Side chains at the interface of a minibinder and a bacterial acetyltransferase

A tyrosine on a strand, with a tryptophan next to it and acidic side chains nearby, marked the binding site on the target, a bacterial GNAT family N-acetyltransferase. The binder was an 88-residue miniprotein. All structures and effects on binding here were computational predictions, not measurements.

Target sequence: MIRRLKQSDVDKLEIMLKKISAFSEKEVEVAMELINITAFNTDQTDYNIFVYEDEGKIIGYHCTGKRPLTDAVYDLYWIVADPSAGKKGIGKNLIEHAEKFVKDSKGRWLLAETSSKESYAATRNFYLRNKYSIVSQINDFYSFGDNLLVFGKYFNNKNN

Starting binder sequence: MRKEHLESRGLAVDIEAEGGNVDVVVTSLDGKVSDEVGQKIAEEVKVHMEQTLARIAEFPGSPNARRYFMDKLAMKVQKAIDRLLDAL

Structure prediction before any mutation:
Amino acid sequence: MIRRLKQSDVDKLEIMLKKISAFSEKEVEVAMELINITAFNTDQTDYNIFVYEDEGKIIGYHCTGKRPLTDAVYDLYWIVADPSAGKKGIGKNLIEHAEKFVKDSKGRWLLAETSSKESYAATRNFYLRNKYSIVSQINDFYSFGDNLLVFGKYFNNKNN
Amino acid sequence: MRKEHLESRGLAVDIEAEGGNVDVVVTSLDGKVSDEVGQKIAEEVKVHMEQTLARIAEFPGSPNARRYFMDKLAMKVQKAIDRLLDAL
């Protein structure tokens, strides 16, 4: 079940993130900064975090926020699936839930930034399989041959 | 920054960054913003930008962290400008 973040989830999310070998200690620190803001600052409206809970275990989460100075563009800051959960389709369930949340919030775009380097190939393929398109690219942005890629999905809000 | 929002508050803000140094110049478009308030705005914007650039430099190659820091910077700058103008 995918549900809103609870304060009691924070320690469990940190444990899950530390299991992900692709994340450095500093990357876990930044992800946890946003999680802590969302869990404990009850006045904030900038960040939206949903947790995938399966039989009492947290097996993934997603985090979105409306891009400042836009009326309907959302950024996907993190989408993370626990690789040790032994369950298929966690990432797909998470991204589909994030898309529904953005649509229900009257969002026009959901955007995700990534890199063109080989270590991000799985991330790029995940977005492509879920029908995201590259909507912006800046060549040699991070270094020679390492491009900034923006994947996006556009929502027609016909029932507004 | 949306230029139209700043102009609606009577401001022009010019930002130049070179080699980790940030210069911010605030101009009152209609004389309603004193030089003192404009200087406070420029100083706060400069501090936020420099802090954000320093954080980005600590997390090279993380697109997720970069987008989060850039959105956070935009929110902080907008709030600082609005706060300082509303105090007039």

That tyrosine was target Y77, and the starting binder met it with N64, R67, Y68 and D71, all on its second helix. Both chains had an arginine at position 67. Each variant was compared with the parent, meaning the best design up to that point.

D71E, in the binder's second helix, had a large negative predicted effect. The aspartate had rested against target P68 and Y77 and hydrogen-bonded to Y77, close to the like charge of target D75. With glutamate, the binder could no longer be placed reliably on the target. Since the charge was unchanged, the extra methylene may have been too much for this spot.

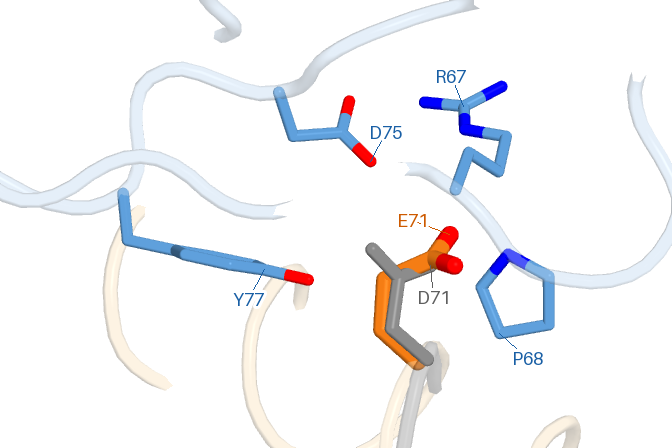
D71E, with the old side chain in gray, the new one in orange, and target R67, P68, D75 and Y77 in blue. These views use one predicted model apiece and draw its polar contacts as dashes; some don't hold up in repeat predictions, and the text doesn't count them.

For S8H, in the binder's first strand, the predicted effect was strongly positive, and this variant became the parent. Serine had made no lasting contact, whereas histidine lay against L69 in a target loop. Binder L6 also reached L69 as R2 left it, binder E58 gained a salt bridge to target K26, and binder G61 lost its backbone hydrogen bond to target Y120. The ring probably helped by covering a leucine that serine was too small to reach.

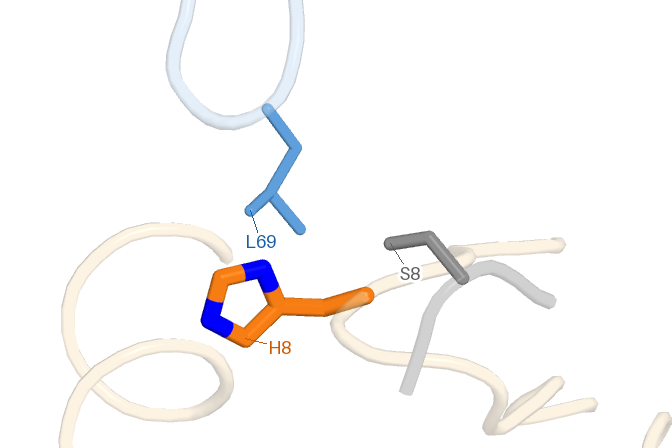
S8H beside target L69, with the old binder superimposed on the new pose.

The predicted effect of R67E, in the second helix, was strongly negative. The binder's arginine had lain along target D75, Y77 and E113 and formed a salt bridge with E113, despite the nearby target R67. Glutamate touched the same three residues but set a negative charge beside two carboxylates. That repulsion likely outweighed a new salt bridge between binder D71 and target R67.

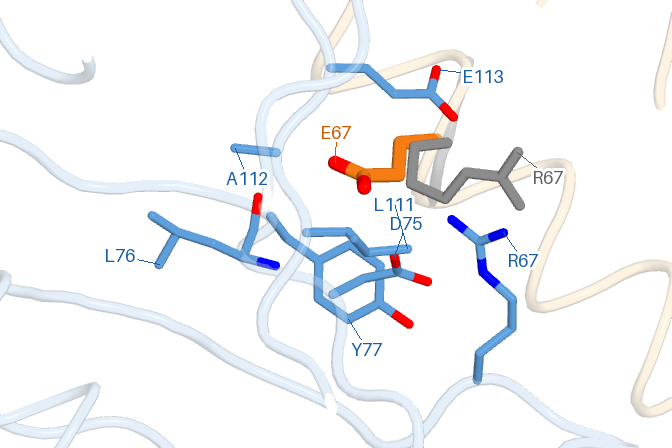
R67E among target R67, D75, Y77 and E113.

R67H, at the same position, had a negative predicted effect. Histidine kept the packing and hydrogen-bonded to target D75, but the salt bridge to E113 was gone. A shorter, mostly neutral side chain seemed a poor replacement for a cation in this acidic patch.

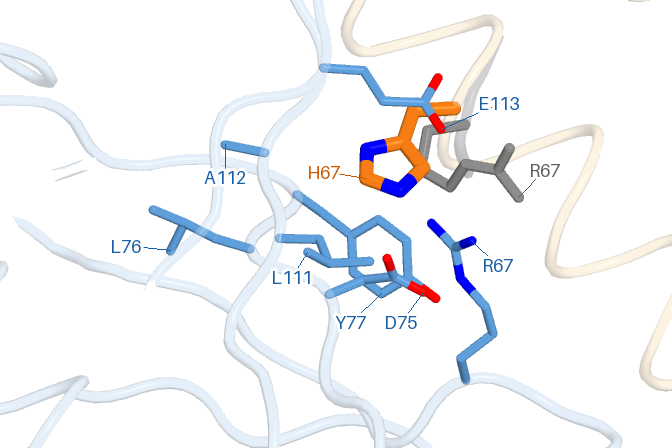
R67H with target R67, D75, Y77 and E113.

N64S, near the start of the second helix, left predicted binding about the same and was not carried forward. Serine, like asparagine, hydrogen-bonded to the backbone of target Y77 and touched W78. Either small polar side chain could apparently do this job.

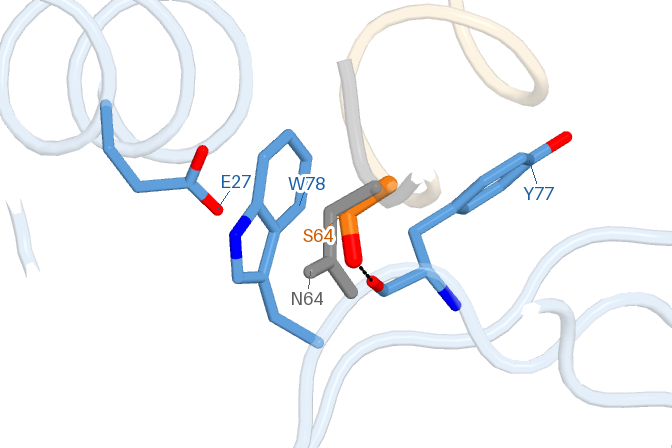
N64S near target E27, Y77 and W78.

In the loop before the second helix, F59V had a positive predicted effect and joined S8H in the parent. Phenylalanine had leaned on K26 and V30 of a target helix, while valine sat against K26 and E27. The compact side chain may have let the loop settle more comfortably there, although the exchange of contacts alone did not establish why.

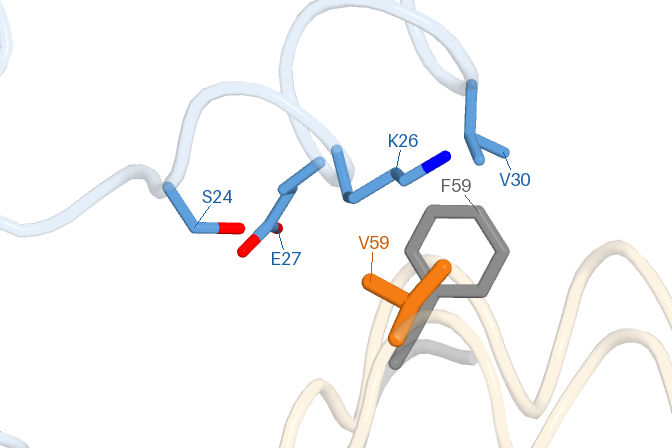
F59V alongside target S24, K26, E27 and V30.

P63D, at the start of the second helix, was neutral in its predicted effect. Proline had nestled against target E113, T114, S115, Y120 and Y142. Aspartate gave up Y120 but hydrogen-bonded to Y142 and the backbone of S115, while binder N64 traded its hydrogen bond to target Y77 for one to E27. The polar gains perhaps only balanced the lost packing, and proline stayed.

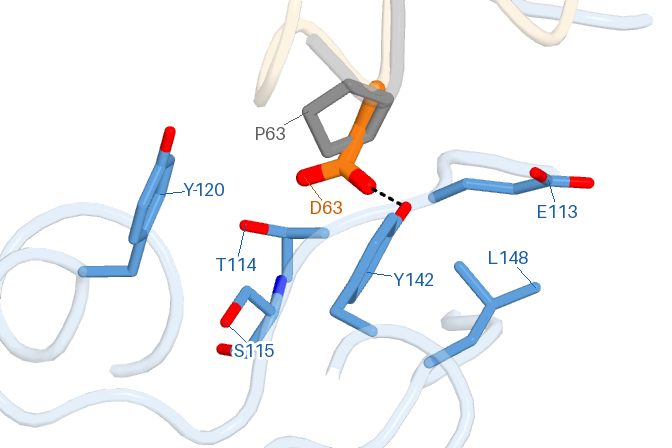
P63D with target E113, T114, S115, Y120 and Y142.

With R66V, also in the second helix, predicted binding hardly moved. Arginine had formed a salt bridge with target E113 and touched F141, whereas valine touched only Y142. This salt bridge therefore looked dispensable, unlike the one from binder R67 to the same glutamate.

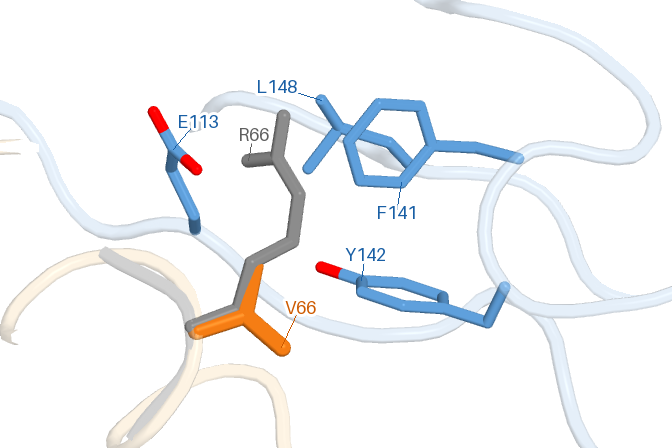
R66V near target E113, F141 and Y142.

R67Y had a negative predicted effect. Tyrosine hydrogen-bonded to target R67, D75 and the backbone of L111, and added packing against L76 and A112. However, it could not form the salt bridge to E113, and binder Y68 lost touch with target Y77. As with glutamate and histidine, removing the positive charge was a plausible cause, and a richer set of contacts did not make up for it.

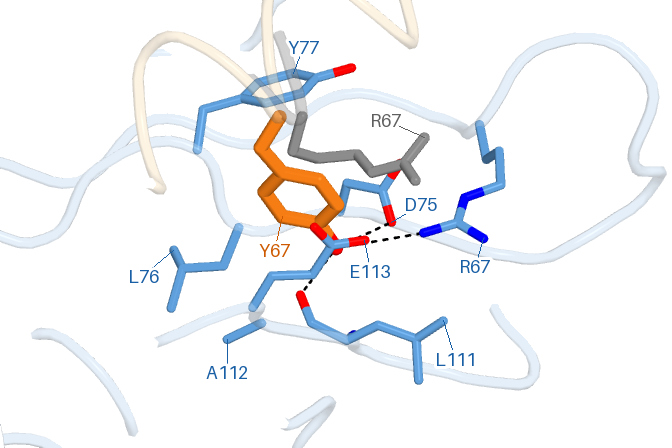
R67Y among target R67, D75, L76, Y77, L111, A112 and E113.

The predicted effect of Y68I, in the second helix, was negligible. Tyrosine had contacted target V30, E33, L34, Y47, Y77 and W78, with a hydrogen bond to E33. Isoleucine retained V30, L34, Y77 and W78. This suggested that covering the hydrophobic patch mattered more than the ring or its hydroxyl. The parent kept tyrosine.

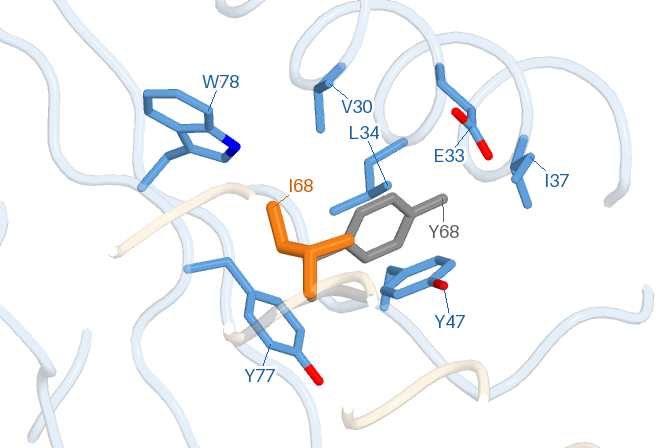
Y68I with target V30, E33, L34, Y47, Y77 and W78.

P63S made no appreciable difference to predicted binding. Serine kept proline's contacts with target E113 and T114 and hydrogen-bonded to Y142, but no longer reached S115 or Y120. Binder N64 again lost its hydrogen bond to the backbone of target Y77. Together with the aspartate variant, this pointed to a position tolerant of small side chains, though all three also commonly suit the first turn of a helix.

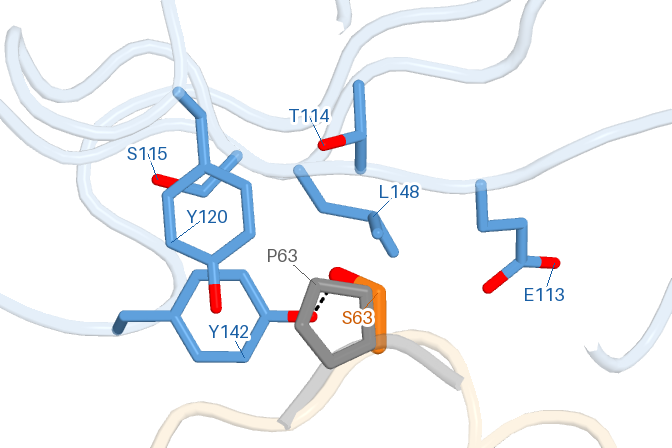
P63S beside target E113, T114, S115, Y120 and Y142.

For R66W, the predicted effect was neutral. Tryptophan exchanged arginine's salt bridge to target E113 for contact with both F141 and Y142. Placing a large ring against these aromatic loop residues seemed to offer no more than valine had.

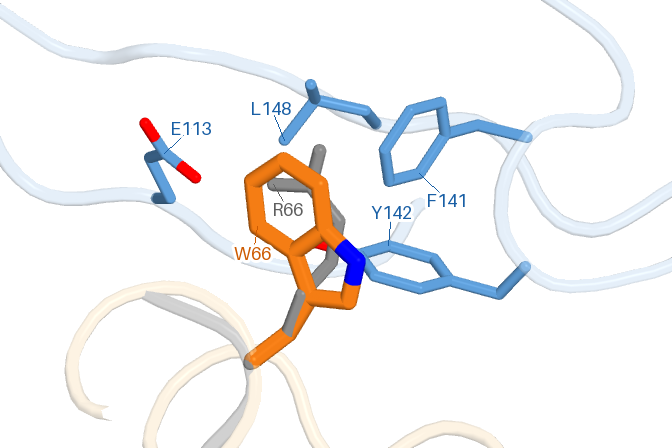
R66W with target E113, F141 and Y142.

G61Y, in the binder's loop, left predicted binding essentially unchanged. Glycine had only grazed target K117, Y120 and Y142. Tyrosine lay against Y142, and its backbone hydrogen-bonded to Y120. Glycine had made that same bond in several other designs, so it did not require the new side chain, and the added packing brought no evident benefit.

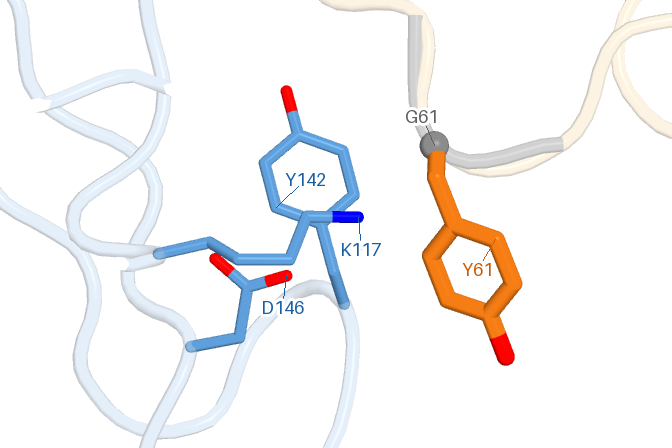
G61Y near target K117, Y142 and D146.

N64S, this time made in the S8H+F59V parent, again had a neutral predicted effect. Serine preserved the hydrogen bond to the backbone of target Y77 and the contact with W78. Agreement across two parents strengthened the inference that serine and asparagine were interchangeable here.

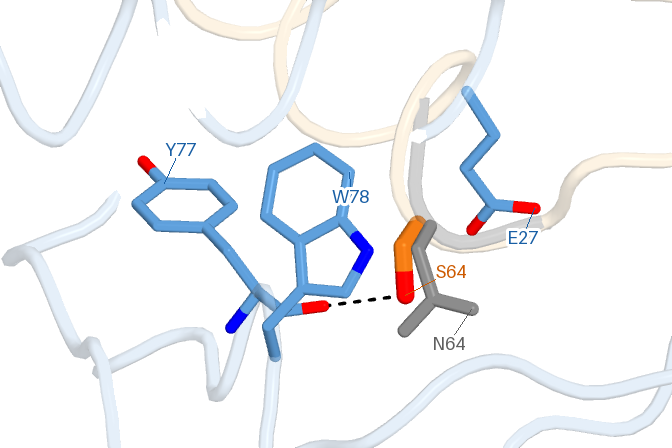
N64S beside target E27, Y77 and W78.

Predicted binding held steady with D71N, and the parent was retained. Asparagine kept the packing against target P68 and Y77 and the hydrogen bond to Y77, and replaced the like-charge approach to D75 with another hydrogen bond. Elsewhere, binder Y68 lost contact with target W78. Since asparagine matches aspartate in length while glutamate matches it in charge, length appeared to be the stricter requirement.

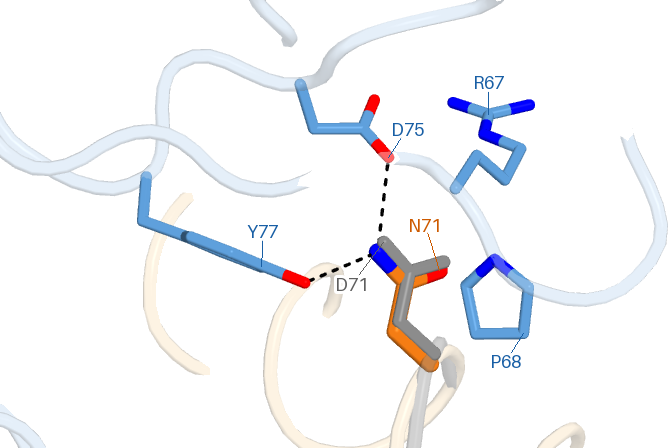
D71N among target R67, P68, D75 and Y77.

R66D had a positive predicted effect and was carried forward. Aspartate lost the salt bridge to target E113 and only brushed F141 and Y142. Binder R2 came to rest on F141, and binder P63 moved off E113, but both shifts had also accompanied the neutral Y68I. Simply removing arginine was not enough either, given the valine and tryptophan variants. The contacts did not explain this gain.

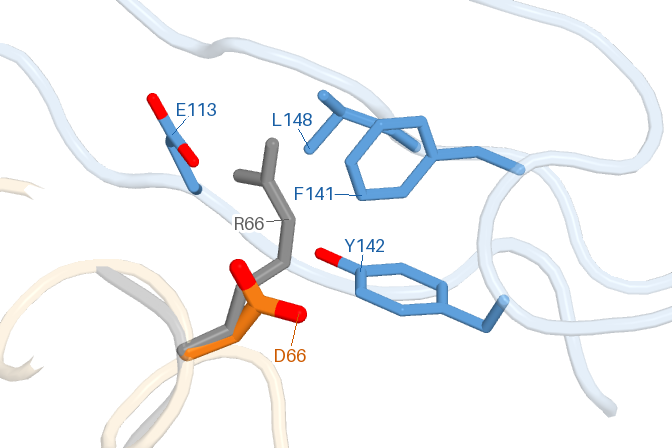
R66D near target E113, F141 and Y142.

The best design overall was S8H+F59V+R66D. Its predicted binding was far better than that of the starting design, and its interface was modelled with confidence.

Final binder sequence: MRKEHLEHRGLAVDIEAEGGNVDVVVTSLDGKVSDEVGQKIAEEVKVHMEQTLARIAEVPGSPNADRYFMDKLAMKVQKAIDRLLDAL

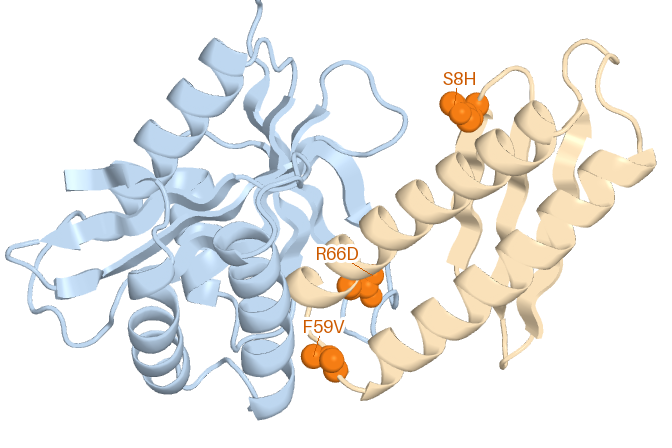
The whole final complex, with the target in pale blue, the binder in pale orange, and the side chains changed by S8H+F59V+R66D as orange spheres.

For this target, the predictions favored a helix laid across Y77, with binder positions 64, 67, 68 and 71 at the heart of the interface. Position 67 did best with arginine, reaching past target D75 to pair with E113. Position 71 suited a short polar side chain, aspartate or asparagine, hydrogen-bonded to target Y77. Position 64 accepted asparagine or serine against that tyrosine's backbone, and position 68 accepted tyrosine or isoleucine over target V30, L34 and W78.

Around this core, the predictions favored histidine at binder position 8 against target L69, valine at 59 against target K26 and E27, and aspartate at 66 despite its slight contact. Small side chains were interchangeable at 63, and aromatic bulk at 61 or 66 added nothing. The substitutions to avoid were the longer glutamate at 71 and histidine, tyrosine or especially glutamate in place of the binder's R67.